# Fitting a nanobody to a DUF2203 family protein

How can a binder cover oily side chains while accommodating the charged and polar groups beside them? The target, a DUF2203 family protein from the Terrabacteria group, poses this problem on a mostly helical surface, where leucines, a phenylalanine and a methionine lie among glutamates and arginines.

Target sequence: MAERHYTLEQANAALDWVRERIDRLRTAREGLNDEEAREALHEAGPTNGGGQPGRVVSDAFLEMRNALTELQAMEVVLRDLDRGLVDFPSMRDGREVFLCWEEGEEEIGFWHDLDSGYGGRNPL

Starting nanobody: QLQLVESGGGLVQAGGSLRLSCTASGSSGIMGWFRQGPGKEREFVAVIRGDSGITYYVDSVKGRFTISRDNAKNTLYLQMNSLKSEDTAVYYCAAFSIDEGVRFYWGKGTRVTVSS

Here is the predicted structure of the unmutated complex.
Amino acid sequence: MAERHYTLEQANAALDWVRERIDRLRTAREGLNDEEAREALHEAGPTNGGGQPGRVVSDAFLEMRNALTELQAMEVVLRDLDRGLVDFPSMRDGREVFLCWEEGEEEIGFWHDLDSGYGGRNPL
Amino acid sequence: QLQLVESGGGLVQAGGSLRLSCTASGSSGIMGWFRQGPGKEREFVAVIRGDSGITYYVDSVKGRFTISRDNAKNTLYLQMNSLKSEDTAVYYCAAFSIDEGVRFYWGKGTRVTVSS
């Protein structure tokens, strides 16, 4: 059982904060993917922390750490970064469930049981 | 849930060497080492991408520390040579996991003490 449970109002109030973290994570991942593509075209891999490519990797790693740590501290579960699929632990009729949000939805409209996931989600 | 278990810390004389290991309970694409010295914030040490082998080191350890990993064993290494008293810290393994969502994990840390 999660240490924090959201009401619908609390979870909806957090969505802008969540969107910002998702954007930060995507930016960091994009930086990693671009630098990896450039490095794959060069035969010699970096030795002992090769200059600019290594710094891009470390900056991205640190930013991903920061954003994910912030989400985890608030018990917000990121399921899929590409889709922006997010679960908030909540209670429904005395049992633990997830409030389910996918980026692009203006507000949370769905819930699901702990084991059912996105495909088993129900309208609120 | 990814578990990270560090080992290899200990007491060593300045100028000496240690090799740290971190075994992960599952796959991770990016792993790294952080350290926290007495009275300091936890700081980045080194990172490696498992698929490309790209590495990066904080300036203070370049040329002395080597990060590597064995993907078949899900094990991360940090070879620390020419150790200095400034390297005294608790060293933490860190990793990304995608197996149960997108999460960042820390190990419990292993203490390295460099005596003069």
């Amino acid at each position: 059982m999660a240490e924090r449970h959201y009401t619908l109002e609390q979870a909806n109030a957090a969505l802008d904060w969540v969107r910002e973290r998702i954007d930060r994570l995507r930016t960091a991942r994009e930086g990693l993917n671009d630098e990896e593509a450039r490095e794959a075209l060069h035969e010699a891999g970096p030795t002992n922390g090769g200059g600019q490519p290594g710094r891009v990797v470390s900056d991205a790693f640190l930013e991903m750490r920061n954003a994910l740590t912030e989400l985890q501290a608030m018990e917000v579960v990121l399921r899929d970064l590409d889709r922006g699929l997010v679960d908030f632990p909540s209670m429904r009729d005395g049992r633990e469930v997830f409030l389910c949000w996918e980026e692009g939805e203006e507000e949370i409209g769905f819930w699901h049981d702990l084991d059912s996931g996105y495909g088993g989600r129900n309208p609120l | 849930q990814l578990q990270l278990v560090e080992s290899g810390g200990g007491l060593v004389q300045a100028g000496g060497s240690l090799r740290l290991s971190c075994t992960a309970s599952g796959s991770s694409g990016i792993m790294g080492w952080f350290r926290q010295g007495p009275g300091k914030e936890r700081e980045f040490v080194a990172v490696i991408r498992g698929d490309s082998g790209i590495t990066y080191y904080v300036d203070s350890v370049k040329g002395r520390f080597t990060i590597s990993r064995d993907n078949a064993k899900n094990t991360l290494y940090l070879q620390m040579n020419s150790l200095k008293s400034e390297d005294t810290a608790v060293y933490y393994c860190a990793a990304f996991s995608i197996d149960e969502g997108v999460r960042f994990y820390w190990g419990k840390g292993t203490r390295v003490t460099v005596s003069s």

All structures and changes in binding here come from computation, not experiment. Residues are numbered sequentially along each chain, not by an antibody scheme. Each design is made from, and compared with, the best so far, called the template.

## Design 1: F104->Q

What happens when glutamine replaces the binder's F104?

Prediction: Binding is less likely, by the model. The ring lies against target F61, R65 and L68, and with glutamine the nanobody cannot be placed reliably. An amide probably covers this largely nonpolar patch poorly.

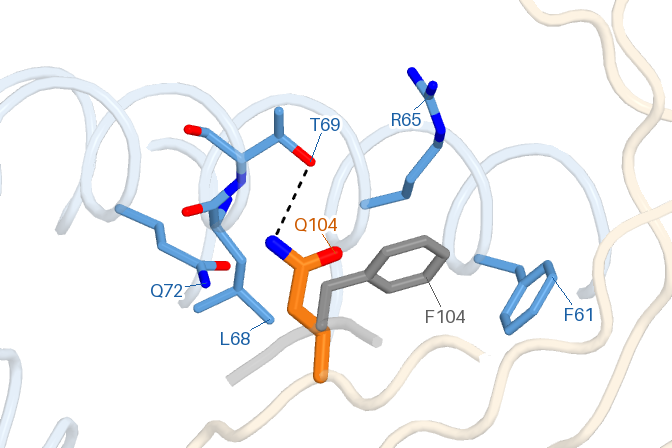
F104->Q, with the old side chain gray, the new one orange, and target F61, R65, L68, T69 and Q72 blue. Only one of the repeated predictions is pictured each time, with dashes for its possible hydrogen bonds; the discussion ignores those that don't recur across predictions.

## Design 2: V47->D

How does aspartate fare at binder framework position 47?

Prediction: This design is less likely to bind. V47 touches target F61, and the variant has no dependable placement. Burying a charge beside that ring is probably costly.

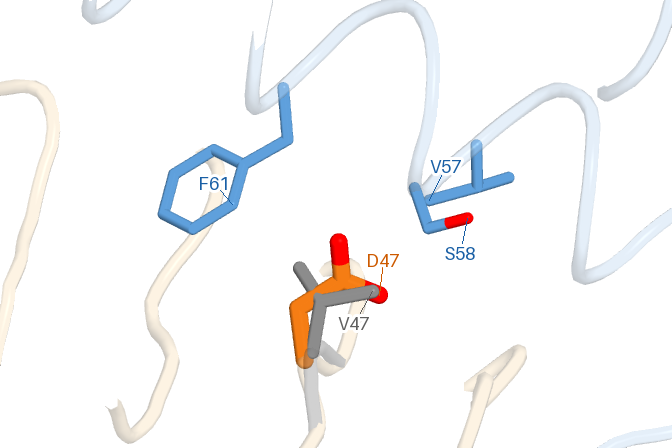
V47->D, overlaid on the earlier design's pose, with target V57, S58 and F61.

## Design 3: G32->M

What follows from giving binder G32 a methionine side chain?

Prediction: The model makes binding far less likely. Glycine only grazes target F61, and methionine leaves the complex uncertain. There may be no room for a side chain.

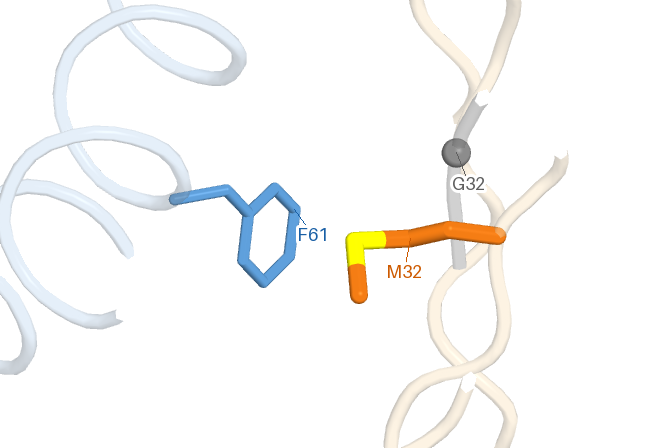
G32->M beside target F61.

## Design 4: M31->V and F104->Y

What do valine at 31 and tyrosine at 104 do together?

Prediction: The pair is less likely to bind. Binder M31 has no consistent target contact, whereas F104 meets target F61, R65 and L68. No reliable arrangement emerges, and the effect of the added hydroxyl cannot be separated from that of the valine.

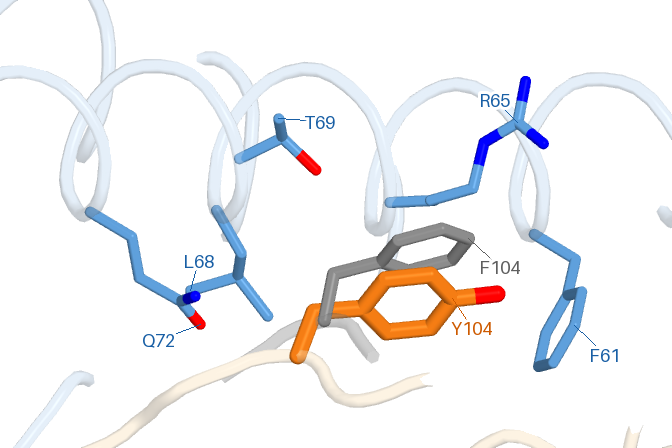
F104->Y with target F61, R65, L68, T69 and Q72.

## Design 5: F96->I

How does isoleucine compare with the binder's F96?

Prediction: Binding becomes far more likely, and this design is the new template. F96 contacts target M64 and L68; isoleucine keeps both and adds F61. Binder F104 also gains target T69, and binder D51 no longer sits near the like charge of target E36. The smaller, branched side chain may let the surfaces settle together.

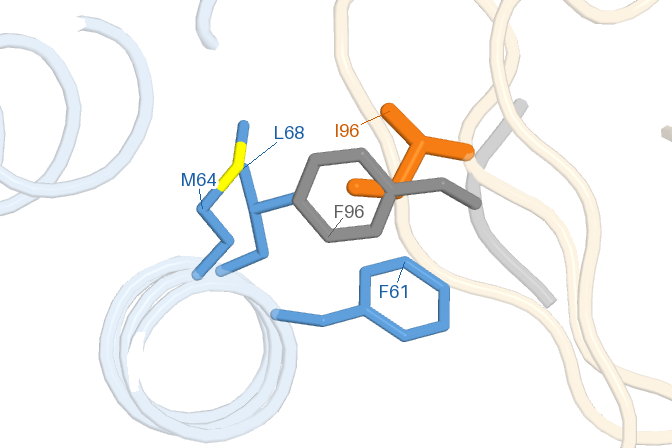
F96->I among target F61, M64 and L68.

## Design 6: G32->Y

What does an aromatic ring do at binder position 32?

Prediction: The nanobody is far less likely to bind. Glycine's faint contact with target F61 gives way to an uncertain complex. As with methionine, crowding is a plausible cause.

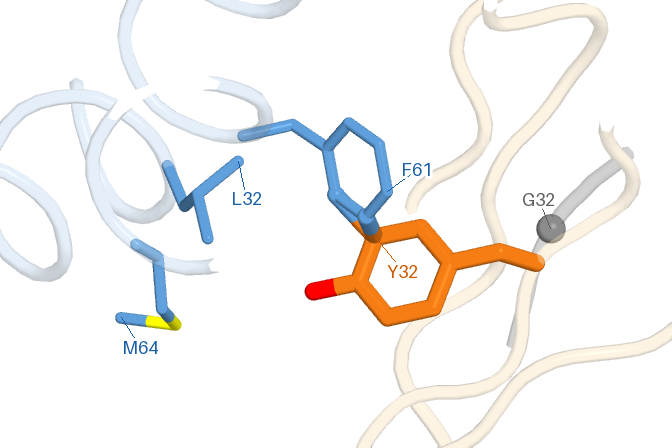
G32->Y with target L32, F61 and M64.

## Design 7: R49->S

What happens when the binder's R49 shrinks to serine?

Prediction: Binding is more likely, so the edit joins F96->I in the template. Arginine forms a salt bridge with target E36 and a hydrogen bond with target N33. Serine instead hydrogen-bonds to E36, and binder S52 gains backbone-mediated bonds to that glutamate. Several short polar links may suit this spot better than one long, flexible ion pair.

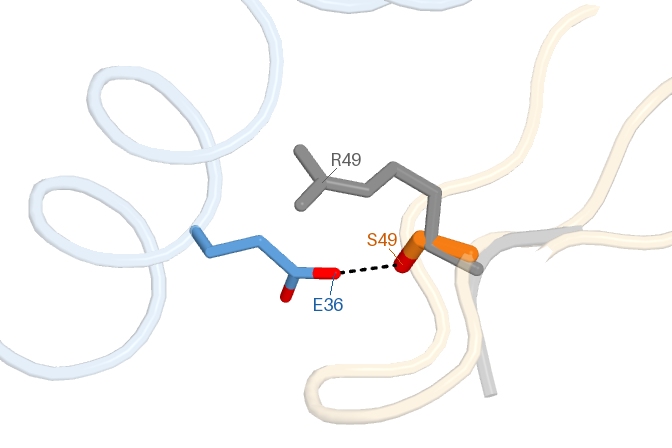
R49->S at target E36, with the old binder overlaid on the new pose.

## Design 8: F104->Q

How does glutamine at 104 fare in the updated template?

Prediction: By the model, binding is far less likely. Glutamine retains target L68 and hydrogen-bonds to T69, but gives up F61, R65 and the backbone bond to Q72. Binder V102 loses its backbone bond to target L78, and binder R103 leaves Q72. Despite some new contacts nearby, the ring seems to be what seats this loop.

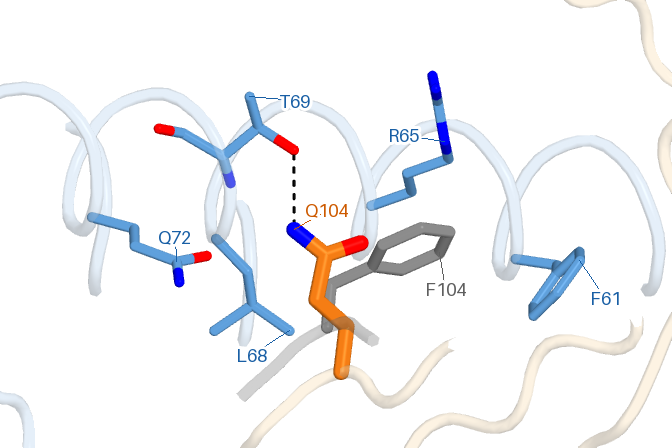
F104->Q with target F61, R65, L68, T69 and Q72.

## Design 9: I96->F

What if phenylalanine returns to binder position 96?

Prediction: This design is far less likely to bind. Both side chains reach target F61, M64 and L68, but binder S49 and S52 lose hydrogen bonds to target E36, and binder F104 loses target T69. The larger ring may shift the whole interface.

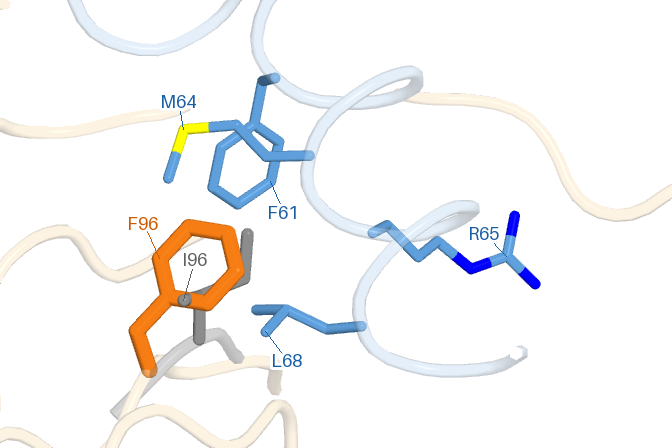
I96->F with target F61, M64, R65 and L68.

## Design 10: V102->A

What comes of trimming binder V102 to alanine?

Prediction: Binding is about as likely as before, and the template keeps valine. Alanine still touches target L68 but loses both packing and a backbone hydrogen bond with target L78. The contacts do not explain why this costs so little.

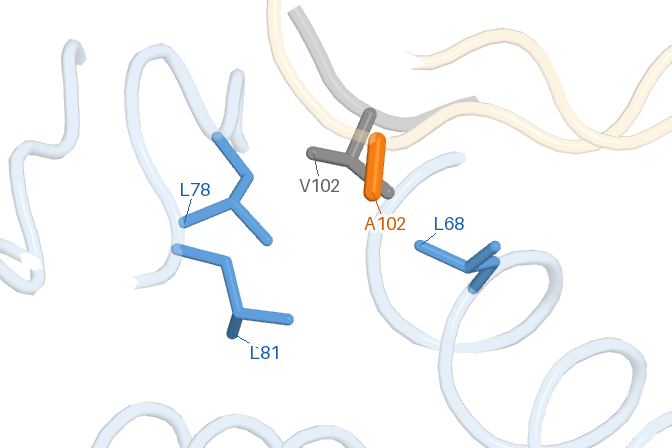
V102->A with target L68, L78 and L81.

## Design 11: I30->L

Does moving the branch point of binder I30 matter?

Prediction: The likelihood of binding is essentially unchanged, so isoleucine stays. Either isomer rests on target L32 and F61. Binder F44 gains F61 while binder S52 loses backbone-mediated bonds to target E36, changes that may offset each other.

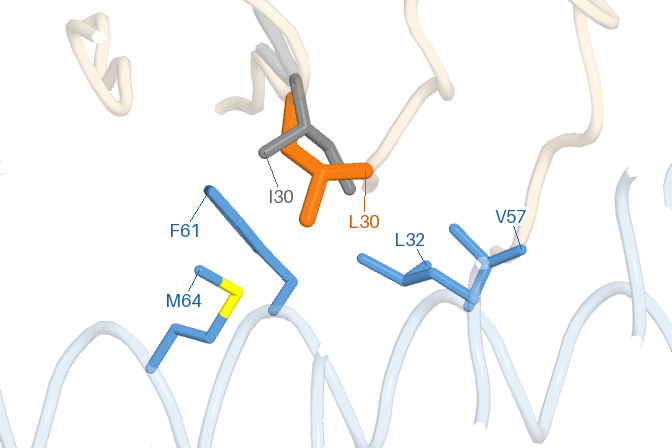
I30->L with target L32, V57, F61 and M64.

## Design 12: R103->D

What does reversing the charge at binder position 103 do?

Prediction: It makes binding far less likely. Arginine lies along target Q72, whereas aspartate only brushes Q72 and L68. Binder I30, S49 and I96 also lose contacts. R103 has no salt bridge to the target, so reach may matter as much as charge.

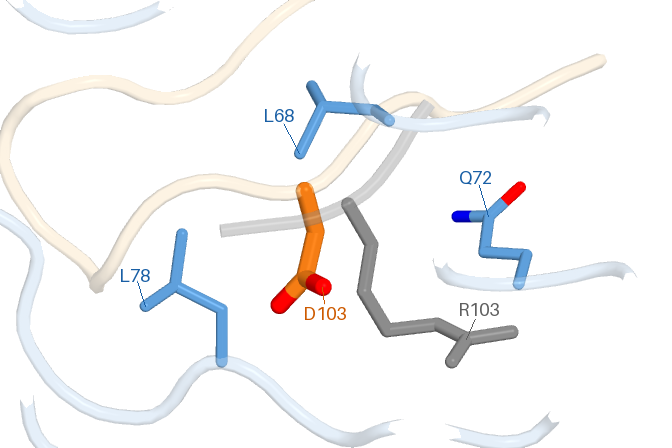
R103->D with target L68, Q72 and L78.

## Design 13: G29->Y and E100->D

How does the binder fare with tyrosine at 29 and a shorter acid at 100?

Prediction: It is more likely to bind, and both edits enter the template. G29 has no lasting contact, but tyrosine lies against target R29, L32 and M64 and hydrogen-bonds to N33 and the R29 backbone. Binder E100 scarcely reaches target R79, and aspartate has no steady partner. Tyrosine is the likelier contributor, though neither edit is tested alone.

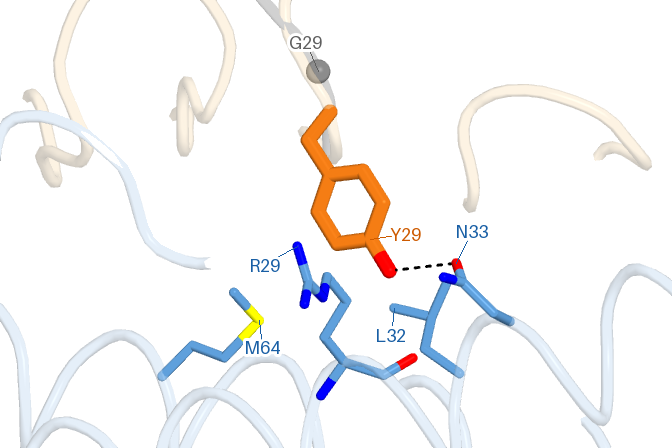
G29->Y with target R29, L32, N33 and M64.

## Design 14: I30->F

What happens with phenylalanine at binder position 30?

Prediction: The model finds binding far less likely. The ring keeps target F61 and adds L32, but binder Y29 loses its bond to the target R29 backbone, and binder S52 loses bonds to target E36. The extra bulk may displace these polar partners.

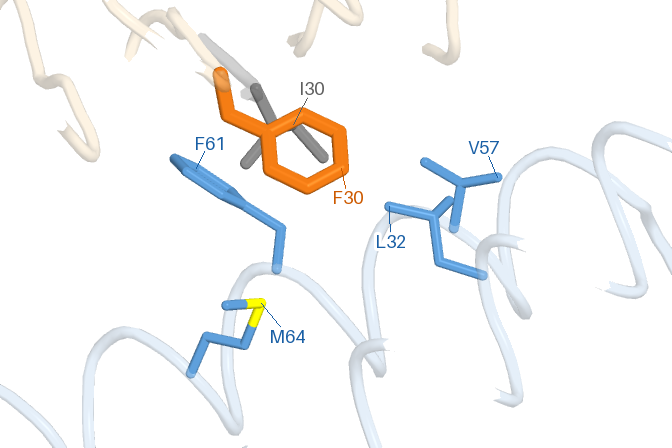
I30->F with target L32, V57, F61 and M64.

## Design 15: G50->W

How does tryptophan compare with the binder's G50?

Prediction: Binding is far less likely. Glycine's backbone hydrogen-bonds to target E36, while tryptophan finds no stable contact. Binder Y29 also loses its hold on target R29 and L32. The loop probably needs a small or flexible residue here.

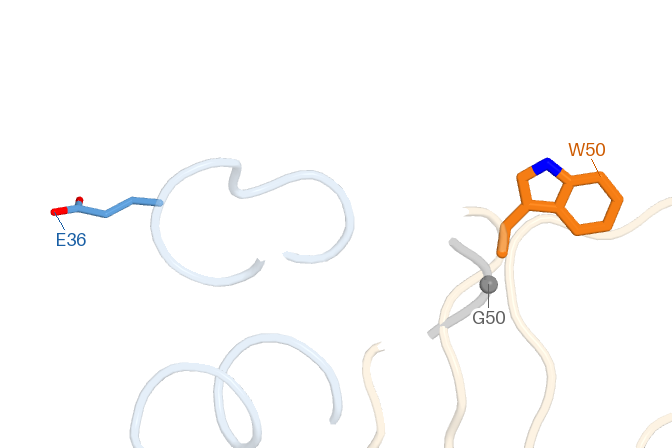
G50->W near target E36.

## Design 16: I30->Q and Y56->F

What results from adding an amide at 30 and removing a hydroxyl at 56?

Prediction: The design is less likely to bind. Glutamine keeps target F61 and adds L32, and either ring at 56 covers target G54, R55 and S58. Elsewhere, binder Y29 and S49 lose hydrogen bonds. A polar group in oily surroundings may be responsible, but the edits are not separated.

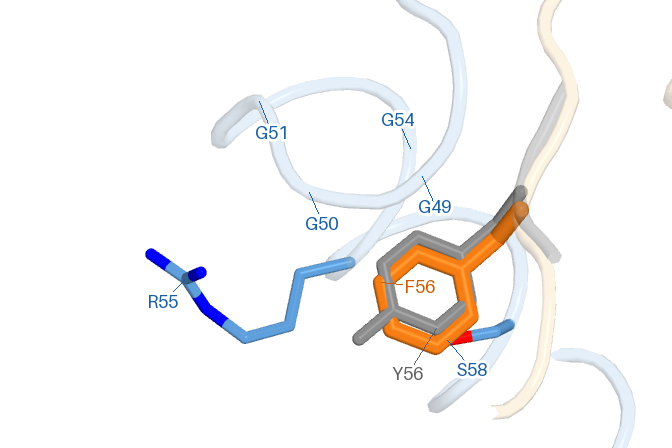
Y56->F with target G54, R55, S58 and nearby glycines.

## Design 17: G32->L

What does leucine do in place of binder G32?

Prediction: It leaves the nanobody far less likely to bind. Glycine skims target F61, and with leucine the model settles on no trustworthy complex. Methionine, tyrosine and leucine all fare alike, suggesting that F61 needs the space glycine leaves.

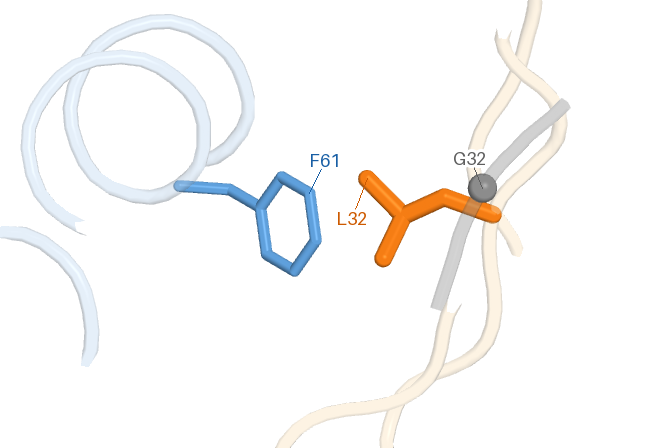
G32->L beside target F61.

## Design 18: V47->I and T55->S

What is the effect of these two conservative edits?

Prediction: Together they make binding less likely. Binder V47 meets target V57, S58 and F61; isoleucine loses V57, and binder F44 leaves target F61 and L62. Position 55 hardly reaches target G54 either way. Crowding at 47 is plausible but not isolated.

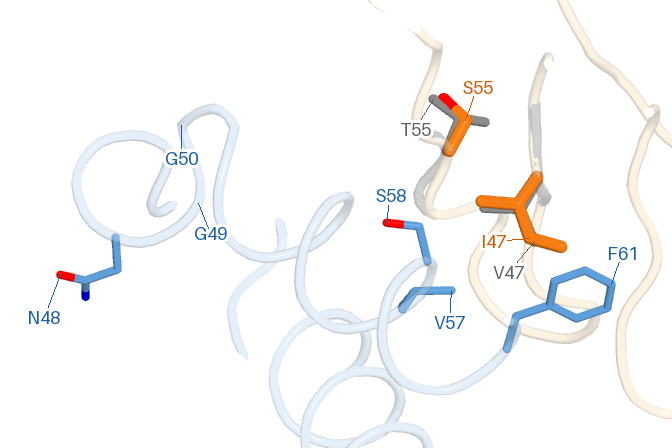
V47->I and T55->S with target residues including V57, S58 and F61.

## Design 19: T55->S and I96->R

What if serine at 55 is paired with arginine at 96?

Prediction: Binding is far less likely, by the model. Binder T55 is peripheral, whereas I96 nestles among target F61, M64 and L68. The variant cannot be positioned with confidence. A buried charge at 96 is the probable cause, although serine may contribute.

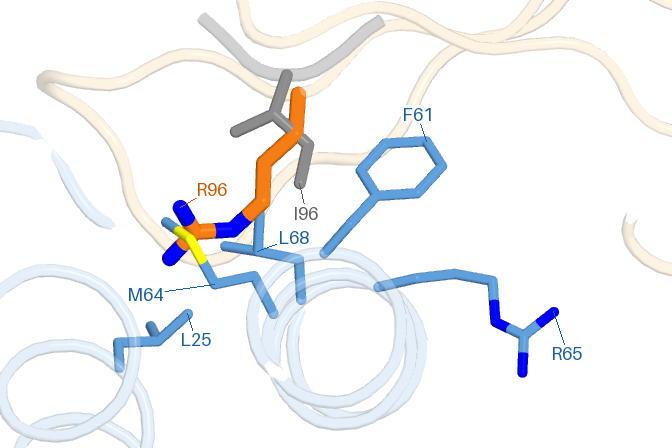
I96->R, overlaid on the earlier design's pose, with target L25, F61, M64, R65 and L68.

## What this target wants from a binder

The best overall is design 13, carrying G29->Y, R49->S, F96->I and E100->D. By the model, it is far more likely to bind than the starting nanobody, and its interface is predicted with confidence.

Final sequence: QLQLVESGGGLVQAGGSLRLSCTASGSSYIMGWFRQGPGKEREFVAVISGDSGITYYVDSVKGRFTISRDNAKNTLYLQMNSLKSEDTAVYYCAAISIDDGVRFYWGKGTRVTVSS

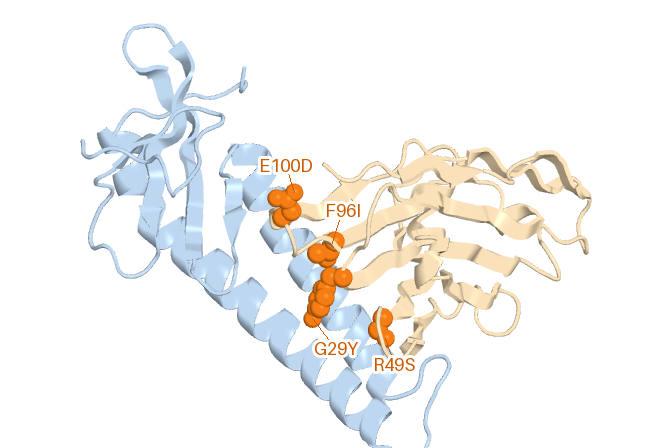
The final complex, with the target pale blue, the binder pale orange, and side chains that differ from the start as orange spheres.

The predictions favor a closely fitted nonpolar cover over target F61, M64 and L68. On the binder, that means isoleucine at 96, phenylalanine at 104, valine at 47 and isoleucine or leucine at 30, with glycine at 32 apparently leaving room. Binder F34 and F44, never edited, extend the cover to target L62.

Around this center, they favor small residues that hydrogen-bond to target E36, namely binder S49, G50 and the unedited S52. Tyrosine at 29, introduced together with D100, offers both packing and hydrogen bonds. Arginine at 103 is preferred to aspartate beside target Q72, while position 102 tolerates alanine.

The predictions disfavor bulk at binder positions 32 and 50, phenylalanine at 30 or 96, glutamine at 104, and charge at 47 or, probably, 96. An edit that keeps or adds local contacts can still lower the modelled chance of binding, so each side chain is best judged by its effect on the whole interface.